# Substitutions in a minibinder against ribonuclease H

The target is ribonuclease H from Gammaproteobacteria.

Target sequence: MSTLTPRLIFTDGAAPNNQNGCKHGGLGVVVLNDQEEVLETYKARVEPVEGKETTTNVRCEMLAVIKALELAESEDIIHTDNDMIAKGYNEWLKGWKLKGWKNANKKPVANQDLWQRIDKLKQEKPKVVVKWVRGHSGIYGNELADNLATEAAA

Starting binder sequence: SLVEEVAEVLESLIKENGGFAKDRMLLLMDAPEITPKEMKEHLEYALEYAKENNLTLSPETLKKFKEKIKEAESQ

Structure prediction before any mutation:
Amino acid sequence: MSTLTPRLIFTDGAAPNNQNGCKHGGLGVVVLNDQEEVLETYKARVEPVEGKETTTNVRCEMLAVIKALELAESEDIIHTDNDMIAKGYNEWLKGWKLKGWKNANKKPVANQDLWQRIDKLKQEKPKVVVKWVRGHSGIYGNELADNLATEAAA
Amino acid sequence: SLVEEVAEVLESLIKENGGFAKDRMLLLMDAPEITPKEMKEHLEYALEYAKENNLTLSPETLKKFKEKIKEAESQ
Repeated sequence: MSTLTPRLIFTDGAAPNNQNGCKHGGLGVVVLNDQEEVLETYKARVEPVEGKETTTNVRCEMLAVIKALELAESEDIIHTDNDMIAKGYNEWLKGWKLKGWKNANKKPVANQDLWQRIDKLKQEKPKVVVKWVRGHSGIYGNELADNLATEAAA
Repeated sequence: SLVEEVAEVLESLIKENGGFAKDRMLLLMDAPEITPKEMKEHLEYALEYAKENNLTLSPETLKKFKEKIKEAESQ
């Protein structure tokens, strides 16, 4: 039964390098079993939010984590190569909620629409783990997720 | 606050790059609170990100990063 062993889920976002803004991006998700065999892949093009001309790399990466959380089963381990998303998930959500989604400068936390979706999923799936993995270092699942995100952004 | 001190340095980097790095740096600036150790970690993260992504990093901005990291290490 797939629910008896943790699965390894890798996520990545891609926003083609464009100093004038990113017109669209991509997200990629790879679900591996405990023997690193591919069980499922997902990729999707990411469009700017309604009323905006561009999206961002961070939003693509966060949307990939959201999709991974939607796919996740109890005790699955989700990986992101964005350390700050992992810190937000593991360490900062409580503080943001207590302070009304304001940062230390009392300004609105960026991307709080996505953080609020992540928080809801975390409450629904409390045993799912989200952790950082170093990008571009030969980690199989991360490379697959990166390729998927890049393909979706093309 | 220490988050504000980090933000000041990060804003220099953002300005030099026409806002390109802003979304990534905003994550660091949104932390609720940080310790001196985390301040060093956030500054080192931003510097590594800038180098890995070939961002413009003037000598003046690099000096600000180094001075603030050294400050954090002394606390």

All structures and binding outcomes here are computed predictions, not measurements.

## 1. D23S and R24A

Together, D23S and R24A give a large predicted loss against the starting design, our initial baseline. In the binder's helix 2, D23 lies against target T56 and V58 and hydrogen-bonds to the backbone of N57 and V58, while R24 hydrogen-bonds to target N57 and forms a salt bridge with E61. The mutant cannot be placed reliably. Short, neutral side chains probably cannot sustain this network, though the two effects are inseparable here.

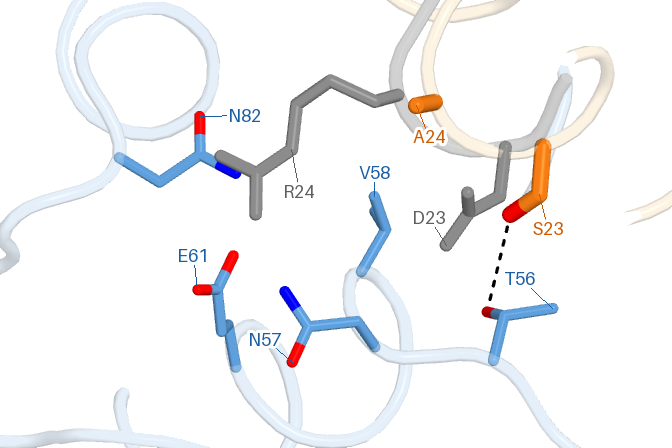
D23S and R24A near target T56, N57, V58 and E61, with old side chains gray, new ones orange and target residues blue. The close-ups each come from a single predicted structure, whose polar contacts are dashed; the discussion ignores those that don't recur across predictions.

## 2. M29I and E33N

The M29I and E33N mutant comes out ahead in the prediction. In helix 2, M29 only grazes target N103, and isoleucine brushes both N103 and N105. In the following loop, E33N trades a salt bridge with target K99 for a hydrogen bond, while binder E4 loses its packing against target N105. These contacts do not readily explain the gain. Both substitutions enter the baseline.

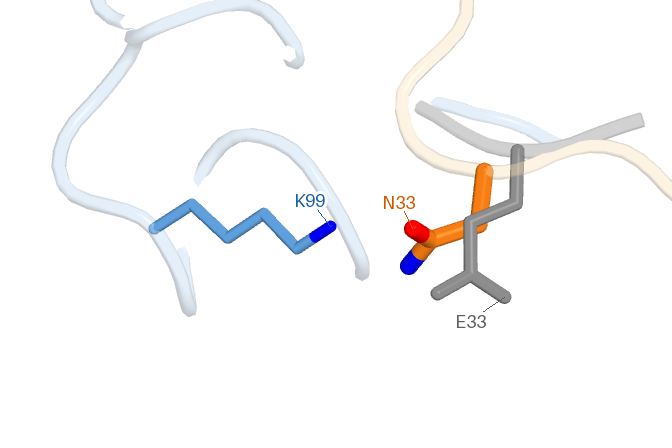
E33N beside target K99.

## 3. D23S and Y45S

Combining D23S with Y45S is predicted to impair binding severely, so the baseline stands. D23 hydrogen-bonds to target T56 and the V58 backbone, and Y45 in helix 3 rests on target M84. The mutant has no dependable pose. Serine plausibly lacks the charge and reach for the first job and the bulk for the second, but either substitution could be responsible.

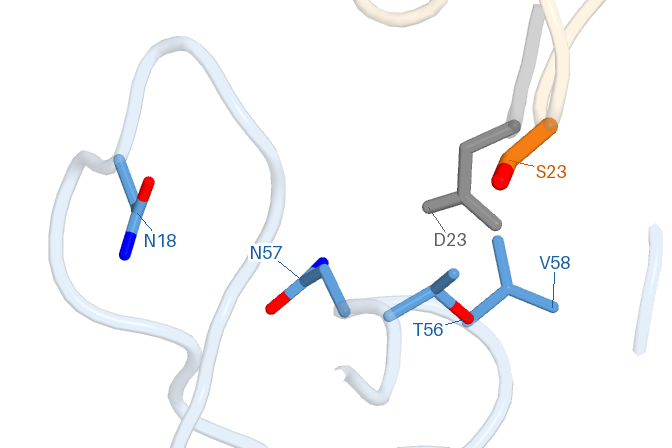
D23S with target N18, T56, N57 and V58.

## 4. F20K and L26E

F20K with L26E brings a predicted gain, and both are carried forward. The loop residue F20 touches target N18 and Q19, whereas lysine keeps only Q19. In helix 2, glutamate meets target A110 as leucine did. Polar side chains may suit these positions better, particularly beside the target's amides, but neither substitution can be credited alone.

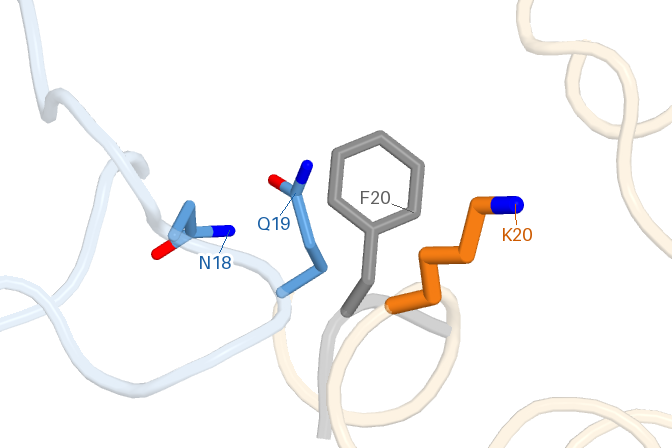
F20K next to target N18 and Q19.

## 5. R24K

R24K is predicted to be harmless, leaving binding about the same. Lysine preserves the salt bridge from helix 2 to target E61, hydrogen-bonds to N57 and lies against N57 and V58. Binder D23 swaps a hydrogen bond from target T56 to N18, and binder H42 picks up target M84 and K87. Either positive side chain seems to serve, and the baseline keeps arginine.

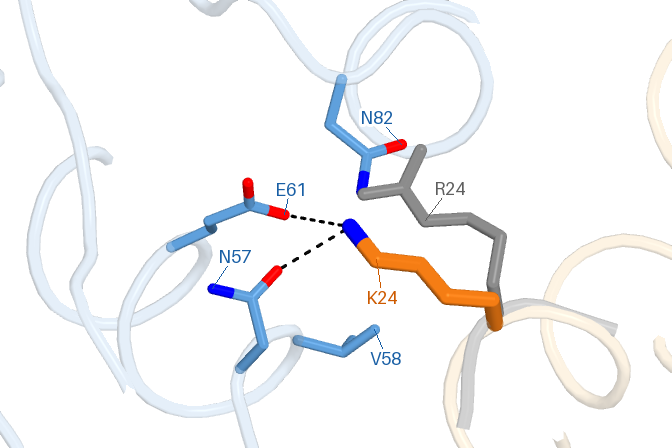
R24K among target N57, V58, E61 and N82.

## 6. I34P

I34P is predicted to improve binding and joins the baseline. Isoleucine in this loop has no lasting contact with the target, but proline sits against target A104. Binder A31 gains a backbone-to-backbone hydrogen bond with that same alanine, while binder V3 leaves it and hydrogen-bonds through its own backbone to target N105. Proline restricts the main chain and may hold the loop in a shape that fits the target.

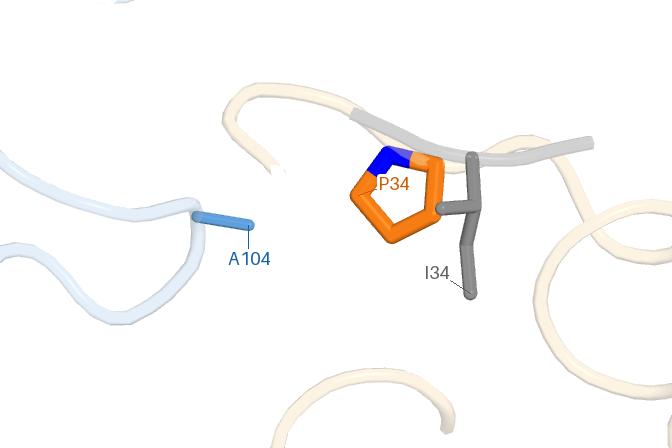
I34P alongside target A104.

## 7. D23F

A large predicted loss follows from D23F, which is set aside. Phenylalanine still touches target T56 and V58 but cannot make aspartate's hydrogen bonds to the N57 and V58 backbone. Binder R24 switches from target E61 to D83, and binder K20 and E26 lose their packing. Aspartate probably caps exposed backbone amides at the start of a target helix, a role that an aromatic ring cannot fill.

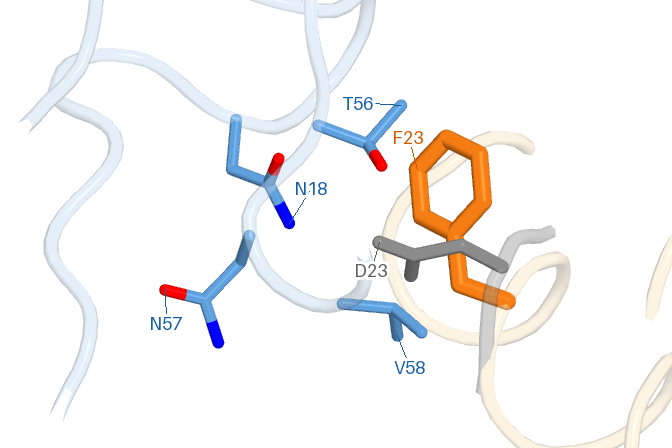
D23F near target N18, T56, N57 and V58.

## 8. E4Q and D23T

With E4Q and D23T, the binder comes out far behind in the prediction, and neither is kept. Position 4 in helix 1 only skims target N105, before and after. Threonine stays against target T56 and V58 but loses the hydrogen bonds to the target backbone. Binder R24 again moves from target E61 to D83, and the backbone bonds from binder V3 and A31 disappear. D23T looks the likelier cause, suggesting that a small polar group is not enough.

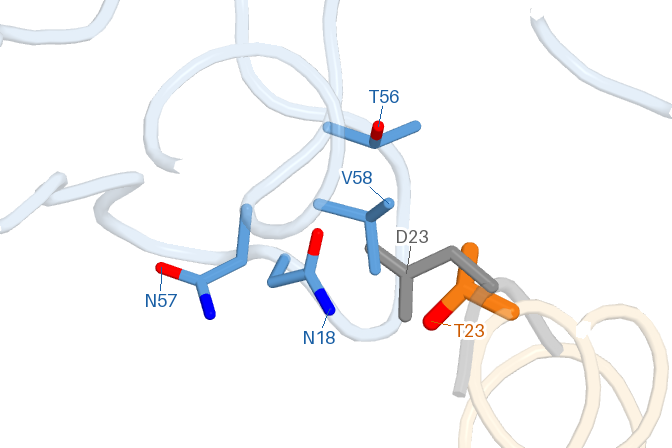
D23T beside target N18, T56, N57 and V58.

## 9. V3L and L28F

The pair V3L and L28F is predicted to be very harmful, leaving the baseline unchanged. In helix 1, L3 touches target A104 but lacks valine's backbone hydrogen bond to N105. In helix 2, F28 meets target M84 as leucine did. Elsewhere, binder A31, P32 and E41 lose their respective contacts with target A104, G95 and K87. Extra bulk at either position may push the surfaces out of register.

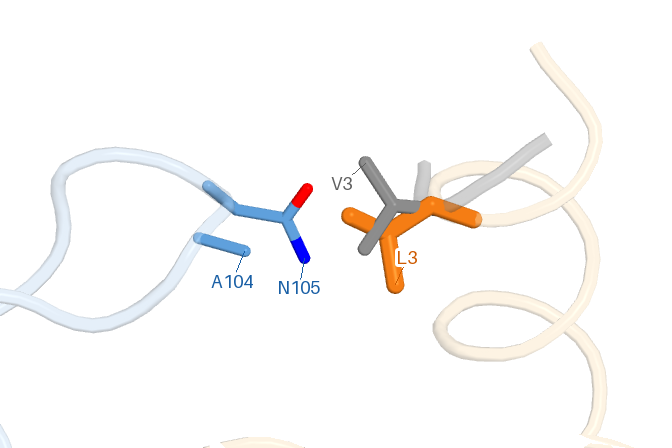
V3L with target A104 and N105.

## 10. A31R

A31R produces a large predicted loss and is dropped. Arginine keeps this loop position against target W92 and adds a salt bridge to E91, while binder E38 no longer sits near that like charge. However, the backbone bond to target A104 goes, as does the one from binder V3 to target N105. The close approach that alanine allows seems to matter more than improved charge pairing.

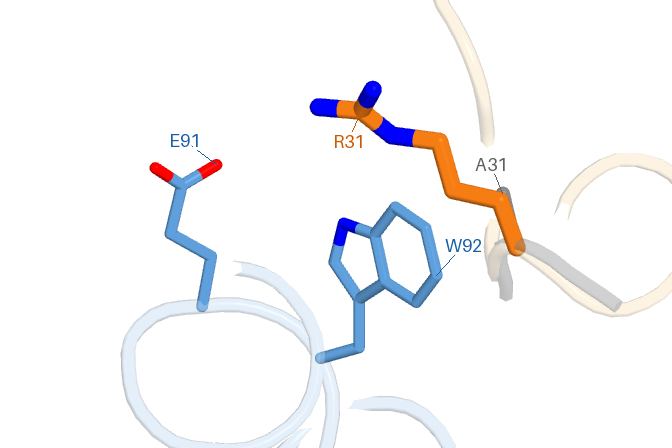
A31R next to target E91 and W92.

## 11. D23I

On its own, D23I is predicted to impair binding sharply, so aspartate stays. No trustworthy pose emerges from which to read new contacts. Isoleucine's side chain cannot accept hydrogen bonds from the backbone of target N57 and V58, and losing them is the likely cost, as with phenylalanine.

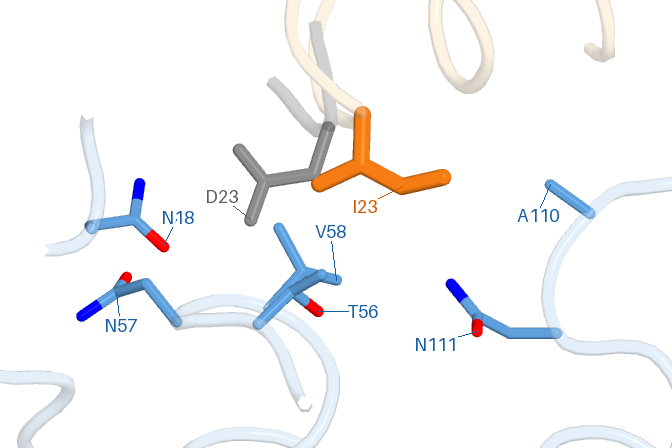
D23I amid target N18, T56, N57, V58, A110 and N111.

## 12. V3T and K68L

V3T plus K68L is predicted to be helpful, and this mutant becomes the baseline. Threonine, close to valine in shape, retains the backbone bond to target N105, adds a side-chain hydrogen bond to it and nestles against A104. The backbone of binder E4 now bonds to target N105 too. Position 68 in helix 4 has no persistent target contact with either side chain. The contacts point to V3T, though K68L could contribute through the binder's fold.

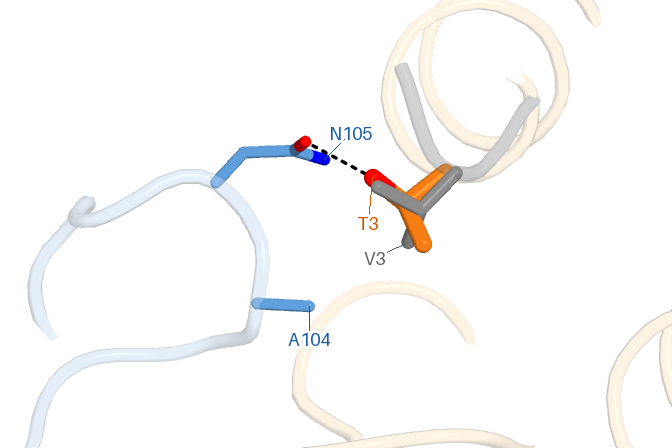
V3T alongside target A104 and N105.

## 13. L27M and A31M

L27M and A31M together fall far behind in the prediction and are not retained. In helix 2, M27 keeps leucine's contacts with target V58 and M84 and also reaches I85. M31 stays on target W92 but loses the backbone bond to A104, and binder T3 lets go of target A104 and N105. The resemblance to A31R suggests crowding at position 31, without clearing L27M.

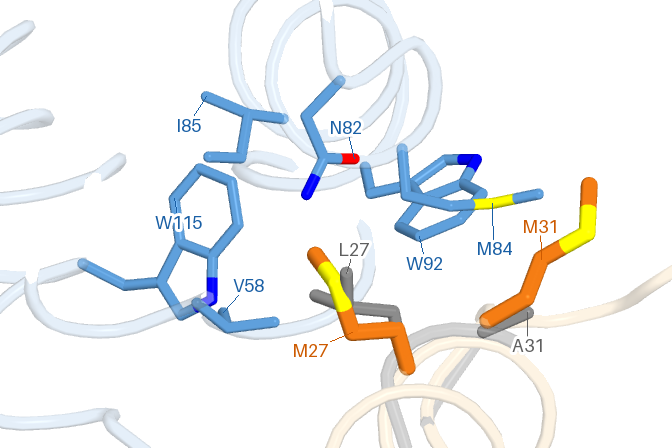
L27M and A31M among target V58, M84, I85 and W92.

## 14. E4Q and L28Q

For E4Q with L28Q, the result is a large predicted loss, and the baseline holds. Beforehand, E4 bonds to target N105 through its backbone and L28 leans on target M84; the mutant's placement is too uncertain to compare. Glutamine at position 4 offers the same backbone, so a polar amide facing the target's methionine is the more plausible problem.

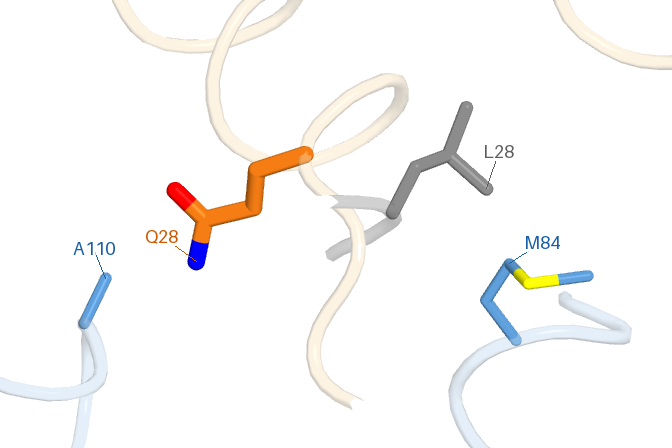
L28Q, laid onto the baseline's pose, with target M84 and A110.

## 15. L27D

L27D is predicted to be strongly harmful, and leucine remains. Leucine spans target V58 and M84, whereas aspartate reaches only M84. Binder T3 also loses its hold on target A104 and N105. A short, charged side chain probably covers this hydrophobic patch poorly and pays for shedding its water.

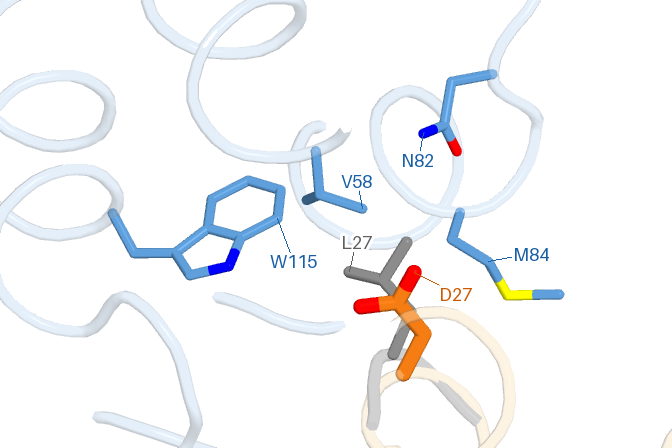
L27D near target V58, N82, M84 and W115.

## 16. E4Q

E4Q alone leaves predicted binding essentially unchanged and is not adopted. The backbone hydrogen bond to target N105 gives way to a glancing contact, so that bond appears dispensable. This points to L28Q as the cause of the loss in mutant 14 and, less directly because the baseline differs, to D23T in mutant 8.

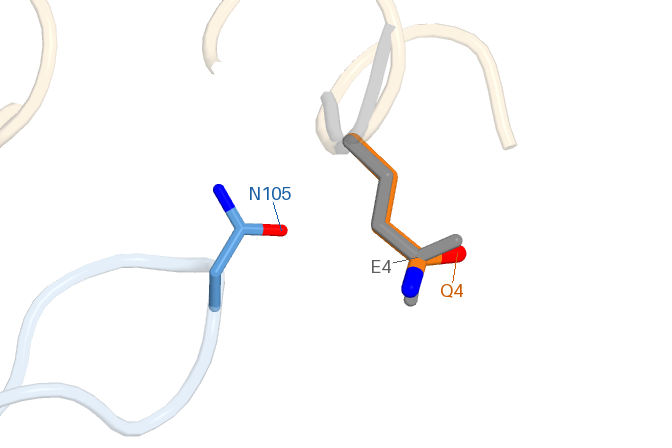
E4Q beside target N105.

## The resulting design and what the target favors

Mutant 12 is the best overall, far ahead of the start in predicted binding. It carries V3T, F20K, L26E, M29I, E33N, I34P and K68L.

Final binder sequence: SLTEEVAEVLESLIKENGGKAKDRMELLIDAPNPTPKEMKEHLEYALEYAKENNLTLSPETLKKFKELIKEAESQ

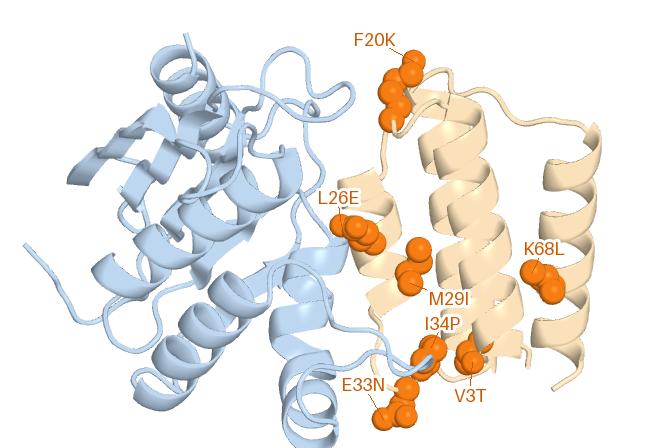
The whole final complex, with the target pale blue, the binder pale orange and side chains that differ from the start as orange spheres.

The predictions favor a binder whose helix 2 pairs a polar anchor with a hydrophobic face. The anchor is aspartate at position 23, bonded to the backbone of target N57 and V58; every mutant replacing it fares far worse. Beside it, arginine or lysine at 24 pairs with target E61. Leucines at 27 and 28 cover the patch formed by target V58 and M84, where charged or polar replacements are disfavored. Methionine at 27 and phenylalanine at 28 also appear in losing mutants, though neither is tested alone.

In the binder's following loop, the predictions favor a small alanine at 31 against target W92 and a rigid proline at 34 against target A104. From helix 1, threonine at 3 appears to suit target N105, while position 4 accepts glutamate or glutamine. Binder D30, P32, E41 and H42 also line the modeled interface, but their importance is untested.

The changes to avoid, by these predictions, are removing the aspartate anchor, putting polar groups in place of the two leucines and enlarging position 31, even when doing so adds a salt bridge.